Scientist: The target is the YokE-like PH domain-containing protein from Lachnospiraceae. Its sequence: MKVQKILLELKKNNLLDDRDIFTYATIQNAFGGAIEVIRGGVLISVCHEKLYIHRAKLDNSYGECYFEFYVSELQDVKGKAGLFGGRFSFVVNGQRYRFQLPSRANAFVDYFTKK
The starting binder: NEEELKFSDEDIELFKEKVESGASFEELENLKNLIVDEQKKLVKSEKQMDEFFELRDEFYEQLEEYVKEFKKENQ

Here is the predicted structure of the unmutated complex.
Amino acid sequence: MKVQKILLELKKNNLLDDRDIFTYATIQNAFGGAIEVIRGGVLISVCHEKLYIHRAKLDNSYGECYFEFYVSELQDVKGKAGLFGGRFSFVVNGQRYRFQLPSRANAFVDYFTKK
Amino acid sequence: NEEELKFSDEDIELFKEKVESGASFEELENLKNLIVDEQKKLVKSEKQMDEFFELRDEFYEQLEEYVKEFKKENQ
């Protein structure tokens, strides 16, 4: 499925706004907690003040919503983009969420890490 | 208490040698992943996993900067 079609679908469903702040990612887990049960890829999108994390299917379409957070709730936000892909993490309710990002995630990372 | 997590100068030099020998990006990524995966095996706690990711990100930055400088000088 083409990424352009997926973005339009996200906007129709109020999961992405016109700032186009989104990325595909892989969840990286060390140990227990709710995020441990999620396998495979996710799609992270921002619409207004909320961040959504959906299952990413093999064809890059999105499935069920795993998490929904207010952006203002994110603590200890860390991110970097680079040649070997991006890195992104944050803490909500004492739980750290970690993601490996693709190499073209600069805009996504900048949204969360600029002061 | 636990093995200290680190990426050695030898690991960095091995990567640099592959860059200088003209290894493909895929070969460089495979070597990088091998080095990183060996350190990940030492992780035993969530605190150490946080430390691992911070060290990995620093290691990635060092490798990325070297590749950038190498290509700039050897266009």
All of the structures and outcomes discussed here are computed, not measured: each effect is judged by how a structure prediction model scores the interface. The first substitution is E54D, in helix 3 of the binder. True or false: with it, the binder no longer binds the target as well as the reference, which for now is the starting design.

Colleague: False; it is predicted to bind better, so E54D is carried forward. Glu54 forms a salt bridge with the target's Lys78, while Asp54 forms one with the target's Arg87 instead. Other contacts move too. Binder Lys32 gains an H-bond to the backbone of target Phe84, Lys40 gains one to Gln28, and Val43 now packs against Phe31. In exchange, Glu64 and Val67 lose some of their contacts with the 82–84 loop. The shorter acid keeps its negative charge, and the new partner probably suits it, though the gains elsewhere may matter as much.

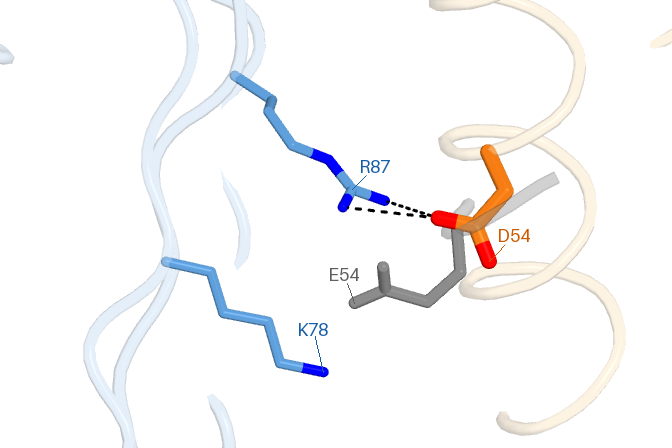
Close-up of E54D, with the old side chain in gray, the new one in orange and the target's Lys78 and Arg87 in blue. Throughout, dashed lines are the polar contacts of just the one model drawn; the discussion ignores those that don't recur across predictions.

Scientist: So the reference now has Asp54. Next is E61L, further along helix 3. Say what it does to the interaction with the target.

Colleague: Nothing notable; the interaction is predicted to hold at about the same strength, and the reference stays as it was. Glu61 lies against the target's Lys80 and forms a salt bridge with it. Leu61 has no steady contact with the target at all. Losing an ion pair without a visible penalty suggests that this one, as modelled, contributes little.

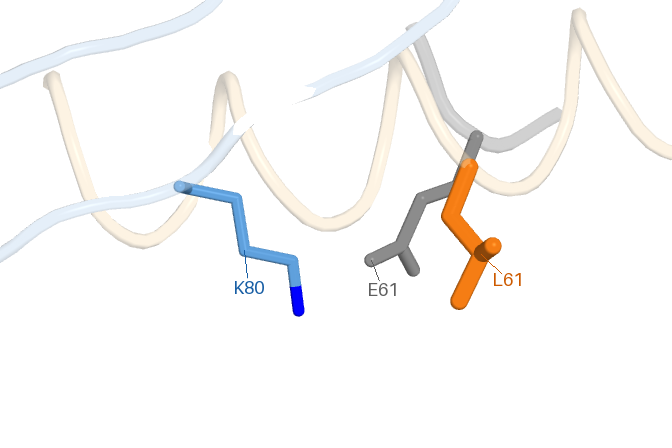
Close-up of E61L, with the target's Lys80.

Scientist: K40Y, in helix 2. Tell me if it compromises binding.

Colleague: No, predicted binding is intact, level with the reference, which doesn't change. Lys40 makes an H-bond to the target's Gln28, and Tyr40 makes one to the same residue. Both side chains are long and polar enough to do that job, which probably explains the tie. The positive charge of lysine doesn't seem to be needed here.

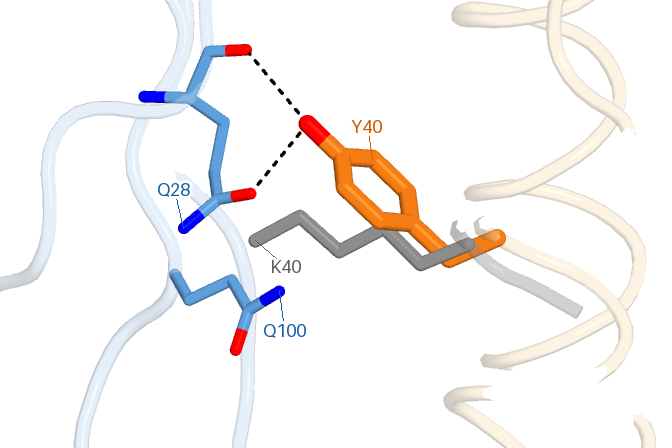
Close-up of K40Y, with the target's Gln28 and Gln100.

Scientist: L63M, in helix 3, swaps one hydrophobic side chain for another. Verdict?

Colleague: Detrimental, by the prediction, and it is not kept. Leu63 packs against the target's Phe84, whereas Met63 only grazes that ring. Methionine is just as greasy but longer and more flexible, so the likely problem is a looser fit against Phe84, not a loss of hydrophobic character.

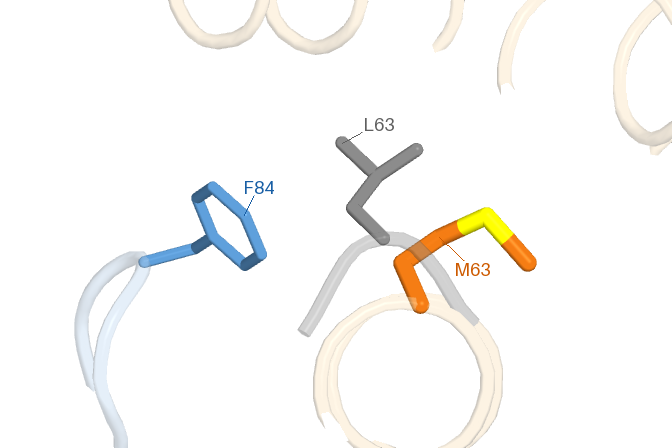
Close-up of L63M, with the target's Phe84.

Scientist: Y60N is also in helix 3. Explain how it changes binding to the target.

Colleague: It is predicted to erode binding badly, and the reference stands. In the reference, Tyr60 rests on the target's Phe84 and Gly85. With Asn60 the model can't place the binder reliably, so there are no new contacts to read. Asparagine is small and polar and has no ring, so it probably can't replace the broad surface that tyrosine lays over that loop.

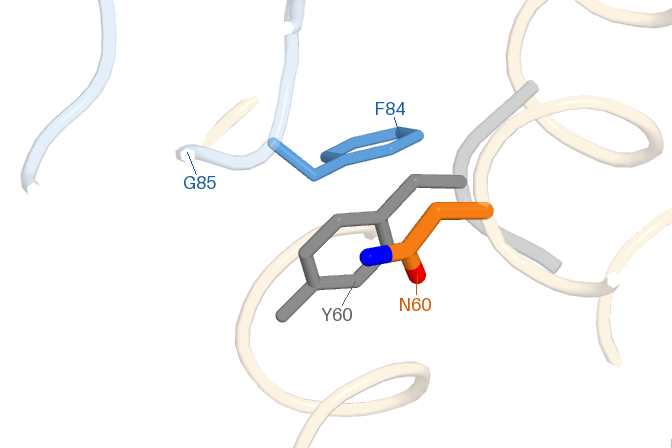
Close-up of Y60N, with the target's Phe84 and Gly85.

Scientist: F53W keeps an aromatic ring in the middle of helix 3 but makes it larger. True or false: with it, the binder no longer binds the target as well as the reference.

Colleague: True, it is predicted to bind less well, and it is dropped. Phe53 sits among four target residues: Gln28, Arg87, Arg98 and Gln100. Trp53 keeps its contacts with Gln28 and Arg98 but loses the other two, and the binder's Tyr60 lets go of Gly85. The larger ring probably doesn't fit the space that phenylalanine fills.

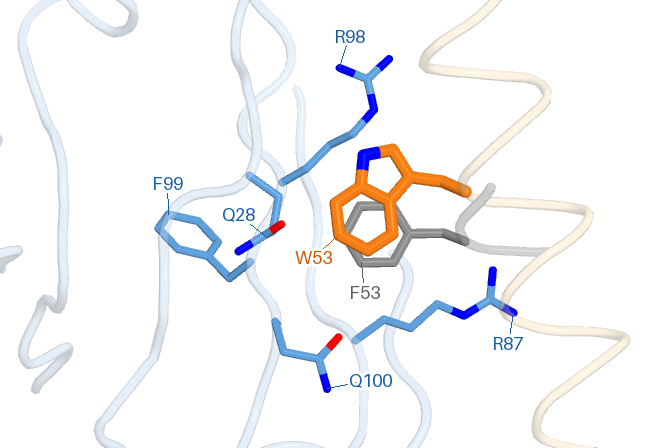
Close-up of F53W, with the target's Gln28, Arg87, Arg98, Phe99 and Gln100.

Scientist: D50Y, one turn earlier in the same helix. Say what it does to the interaction with the target.

Colleague: It loosens the interaction severely, according to the prediction, and the reference is unchanged. Asp50 forms a salt bridge with the target's Arg98. With Tyr50 the model has no trustworthy pose to offer. The substitution removes a negative charge facing an arginine and adds a bulky ring at the same time. Either could be to blame, and this round can't separate them.

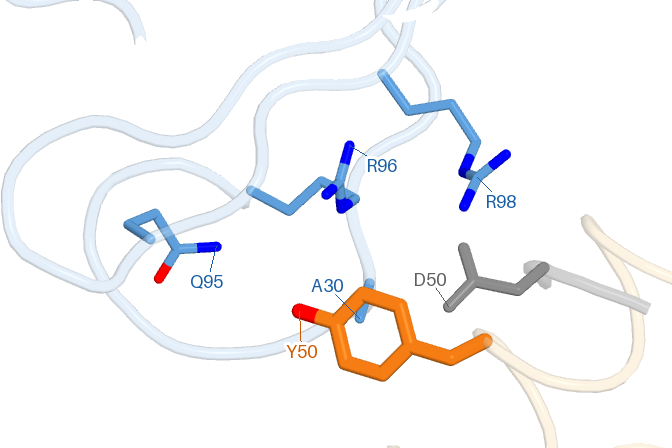
Close-up of D50Y, with the target's Ala30, Gln95, Arg96 and Arg98.

Scientist: K44L is in the loop between helices 2 and 3. Tell me if it compromises binding.

Colleague: Yes, binding is predicted to be heavily compromised, and the substitution is not kept. That is hard to read from the contacts, because Lys44 makes only a marginal one, with the target's Phe31. With Leu44 the complex has no dependable pose. The effect may lie in the loop itself, where a charged residue gives way to a greasy one, but the contacts don't show it.

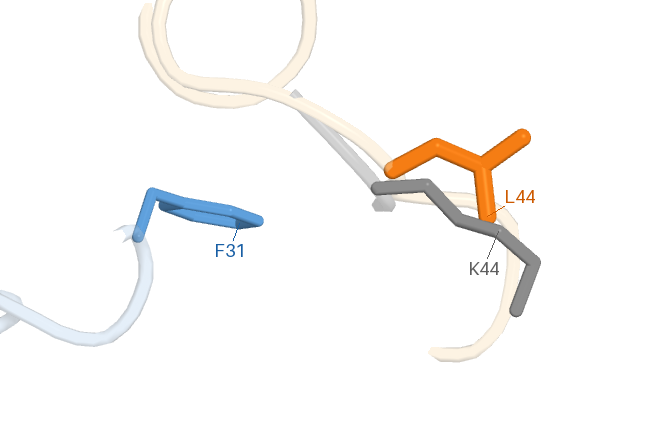
Close-up of K44L, the variant laid onto the earlier design's pose, with the target's Phe31.

Scientist: Back to position 63 in helix 3, this time with L63A. Verdict?

Colleague: Neutral, as predicted, and the reference keeps its leucine. Leu63 packs on the target's Phe84, and the much smaller Ala63 still does. Together with L63M, this suggests that the position needs little bulk, as long as the side chain settles against Phe84. Alanine manages that, while the longer methionine mostly doesn't.

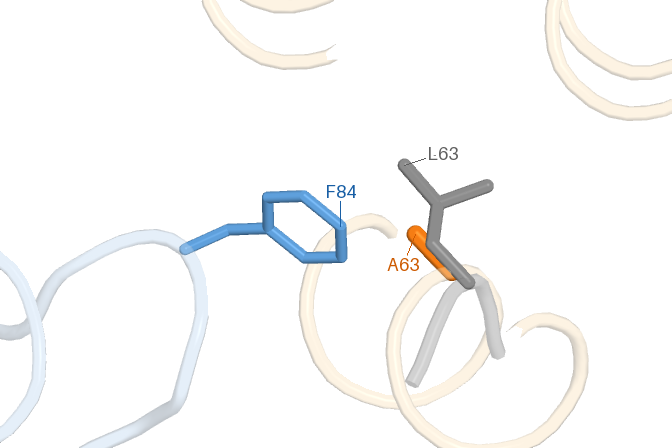
Close-up of L63A, with the target's Phe84.

Scientist: F53T replaces the ring at position 53 with a small side chain. Explain how it changes binding to the target.

Colleague: It is predicted to erode binding drastically, more than F53W does, and the reference stays put. Phe53 touches the target's Gln28, Arg87, Arg98 and Gln100. With Thr53 the model finds no placement it can trust. Threonine is too small to fill the space of a phenyl ring, which is the likeliest reason.

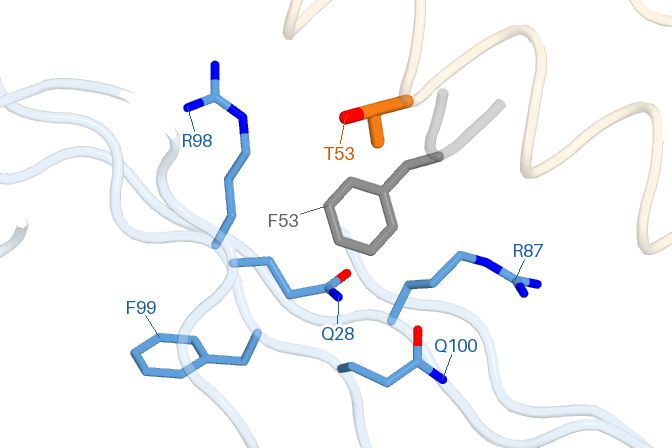
Close-up of F53T, with the target's Gln28, Arg87, Arg98, Phe99 and Gln100.

Scientist: D54Q returns to the position changed in the first round. True or false: with it, the binder no longer binds the target as well as the reference.

Colleague: True, the prediction has it binding less well, so Asp54 stays. Asp54 forms a salt bridge with the target's Arg87, while Gln54 has only a fleeting contact with Arg98. The whole pose shifts as well. Lys32, Lys40 and Val43 of the binder lose the contacts that arrived with E54D, while Met49, Arg56 and Tyr60 pick up others, which don't make up the difference. Glutamine is polar but uncharged, so it can't form an ion pair with an arginine.

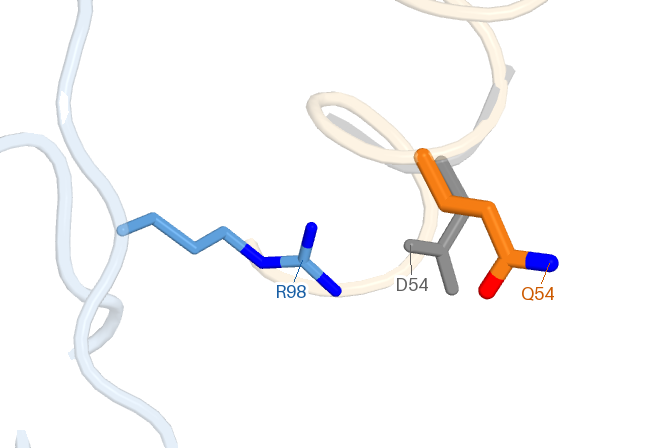
Close-up of D54Q, the old binder laid onto the new pose, with the target's Arg98.

Scientist: E64I, near the end of helix 3. Say what it does to the interaction with the target.

Colleague: It loosens the interaction greatly, by the prediction, and the reference holds. Glu64 lies along the target's Leu83 and Phe84. Both are hydrophobic, so isoleucine might look like a natural partner, yet with Ile64 no reliable pose emerges. Isoleucine has neither the charge nor the H-bonding ability of glutamate, and that loss is the probable cause.

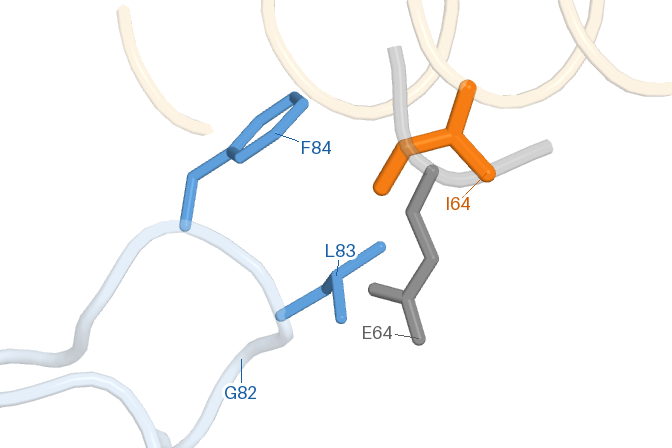
Close-up of E64I, with the target's Gly82, Leu83 and Phe84.

Scientist: S45I, in the loop beside Lys44. Tell me if it compromises binding.

Colleague: Yes, binding is predicted to be strongly compromised, and Ser45 is retained. As with K44L, the contacts offer little help: Ser45 has just a slight brush with the target's Phe31, and the Ile45 variant has no pose worth trusting. A greasy side chain replaces a polar one here too, so the loop may simply tolerate such residues poorly. That remains a guess.

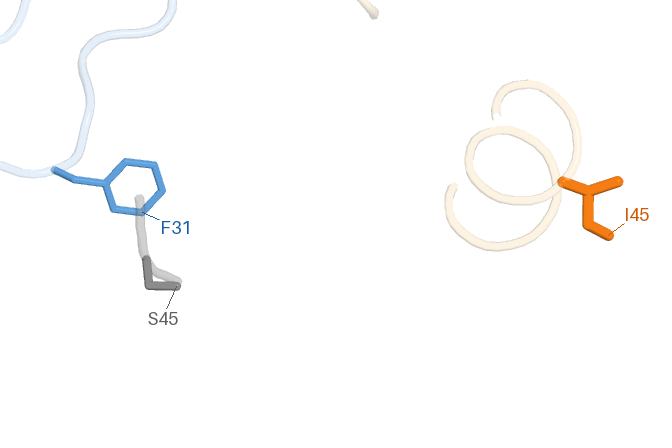
Close-up of S45I, the variant laid onto the earlier design's pose, with the target's Phe31.

Scientist: E29V, in helix 2. Verdict?

Colleague: Beneficial, and by a wide margin in the prediction, so Val29 joins Asp54 in the reference. Glu29 has no steady contact with the target, whereas Val29 packs on Phe84. A charged side chain has little to offer an aromatic ring, while a compact nonpolar one can rest against it, which probably accounts for the gain.

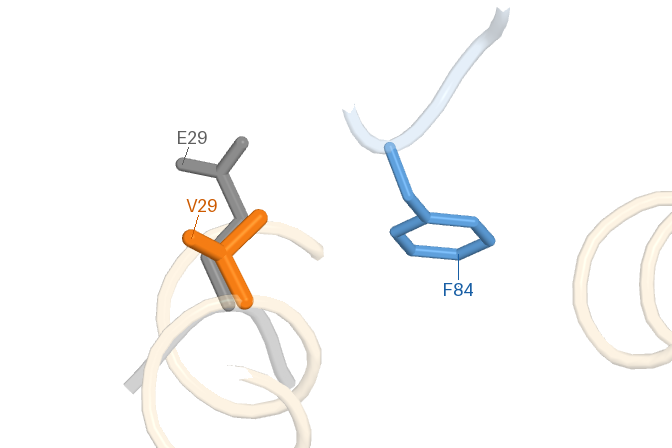
Close-up of E29V, with the target's Phe84.

Scientist: With that new reference, Y60N comes up again. Explain how it changes binding to the target.

Colleague: It is again predicted to erode binding badly, and Tyr60 stays. This time there is a pose to read. Tyr60 packs on the target's Phe84 and Gly85, while Asn60 keeps only Phe84. The binder's Arg56 also loses its H-bond to Gln100. The extra packing from Val29 doesn't rescue the substitution, which again points to the large aromatic side chain as what matters here.

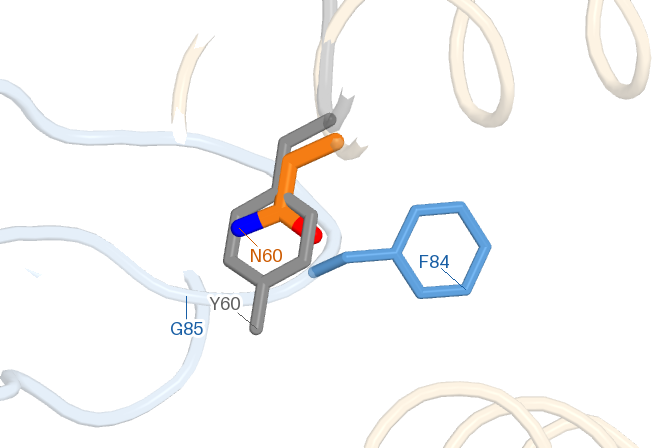
Close-up of Y60N in the newer reference, with the target's Phe84 and Gly85.

Scientist: V43A trims a side chain in the loop before helix 3. True or false: with it, the binder no longer binds the target as well as the reference.

Colleague: True, it is predicted to bind less well, and it is left out. Val43 packs on the target's Phe31, and Ala43 has no steady contact with the target. Alanine is nonpolar too, so the likely shortfall is size: it is too short to reach that ring.

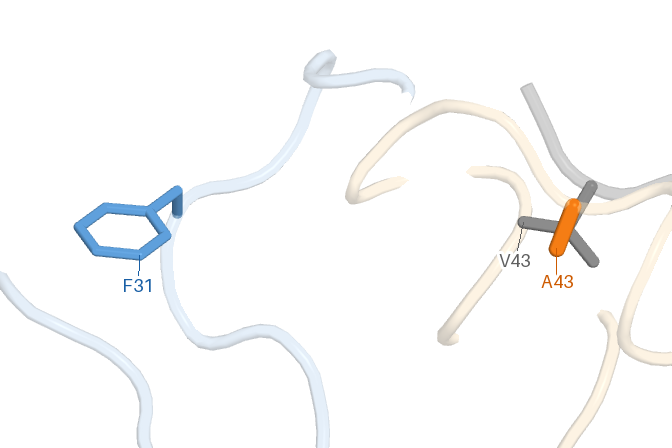
Close-up of V43A, with the target's Phe31.

Scientist: D57E keeps the charge in helix 3 and lengthens the side chain. Say what it does to the interaction with the target.

Colleague: It loosens the interaction, in the prediction, and the reference keeps Asp57. Asp57 packs on the target's Lys80 and forms a salt bridge with Arg87. Glu57 keeps the salt bridge but not the Lys80 contact. Around it, Phe25 and Lys32 of the binder lose contacts with Phe84, and Lys40 loses its H-bond to Gln28. Arg56, Tyr60 and Glu64 gain some, without making up for it. The charge is unchanged, so the extra length is the likely culprit.

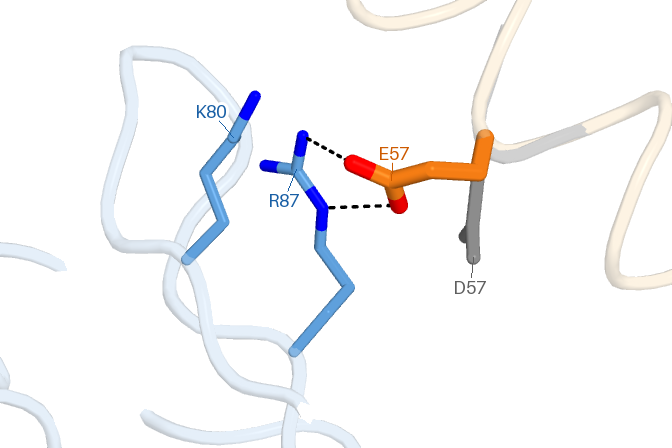
Close-up of D57E, the old binder laid onto the new pose, with the target's Lys80 and Arg87.

Scientist: F53Q puts a polar side chain at position 53. Tell me if it compromises binding.

Colleague: Yes, predicted binding is severely compromised, and Phe53 remains. Phe53 packs on the target's Gln28, Arg87, Arg98 and Gln100. Gln53 forms H-bonds to Gln28 and Arg87 but packs only on Arg87. Nearby, Arg56 drops its H-bonds to Gly86 and Gln100 in favor of one to Gln28, and Lys40 loses its own. New H-bonds evidently don't repay the lost ring, in line with F53T.

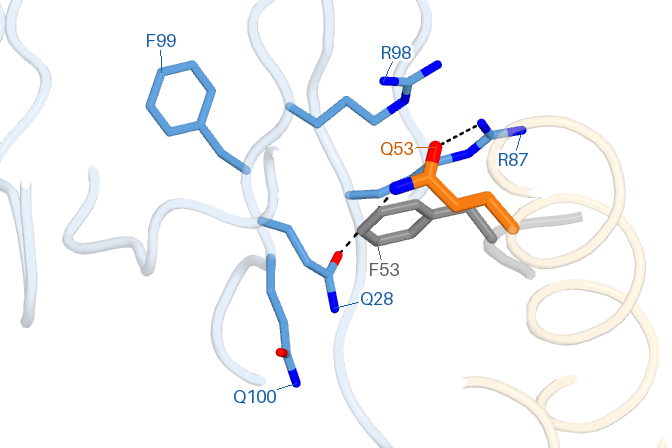
Close-up of F53Q, with the target's Gln28, Arg87, Arg98, Phe99 and Gln100.

Scientist: V67Y, toward the end of helix 3. Verdict?

Colleague: Beneficial, by the prediction, and it enters the reference. Val67 packs on the target's Phe84, while Tyr67 covers both Leu83 and Phe84. The binder's Phe53 also picks up a contact with Phe99. A larger aromatic side chain can cover more of this hydrophobic loop, which is the probable reason.

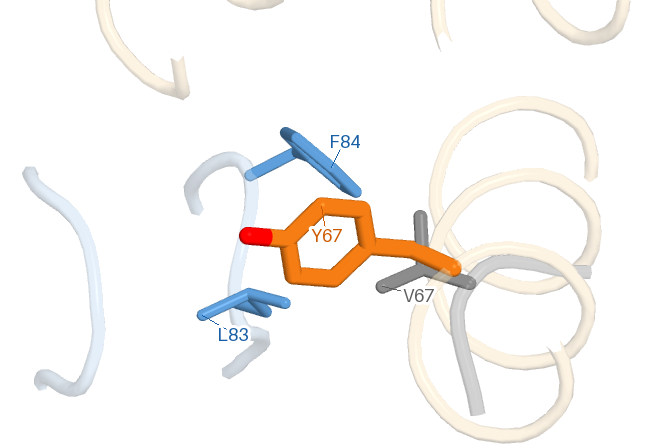
Close-up of V67Y, with the target's Leu83 and Phe84.

Scientist: That was the last round. Which design comes out best?

Colleague: The one carrying E54D, E29V and V67Y together. It is predicted to bind far better than the starting design, though whether it binds at all is unknown.
Its sequence: NEEELKFSDEDIELFKEKVESGASFEELVNLKNLIVDEQKKLVKSEKQMDEFFDLRDEFYEQLEEYYKEFKKENQ

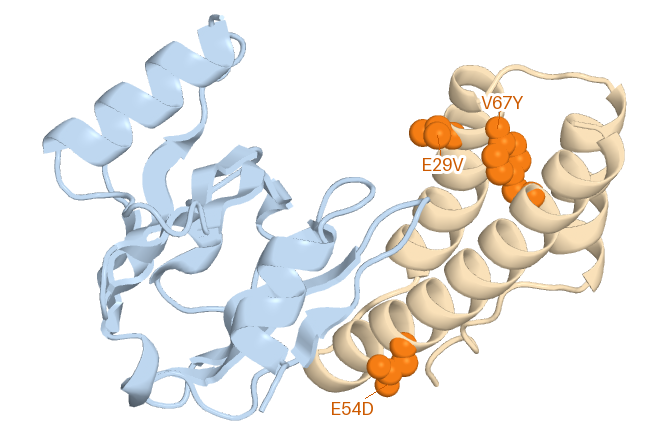
The whole final complex, with the target in pale blue, the binder in pale orange and the side chains that differ from the start as orange spheres.

Scientist: What does this target want from a binder, then?

Colleague: Above all, the predictions favor hydrophobic cover for the loop around the target's Phe84. Valine at 29 and tyrosine at 67 both add to it, and tyrosine at 60 looks essential, since asparagine fails there twice. Position 63 accepts leucine or alanine but not methionine, so fit counts for more than bulk.

Phenylalanine at 53 is the other anchor. Tryptophan costs something, and threonine and glutamine cost far more, so the predictions favor a ring of just that size among Gln28, Arg87, Arg98 and Gln100.

Around these anchors, the target's arginines call for short acids. Aspartate beats both glutamate and glutamine at 54, and beats glutamate at 57, each time facing Arg87. Aspartate at 50 pairs with Arg98, but only tyrosine was tried in its place, so the need for charge there is likely, not shown. Glutamate at 64 is worth keeping over isoleucine, even beside hydrophobic neighbors.

In the loop, valine at 43 reaches Phe31 where alanine can't. Greasy replacements at 44 and 45 are best avoided, although the contacts don't say why. Positions 40 and 61 look more forgiving: tyrosine at 40 and leucine at 61 change little, so an H-bond or salt bridge on the model's contact list isn't always one that the prediction depends on.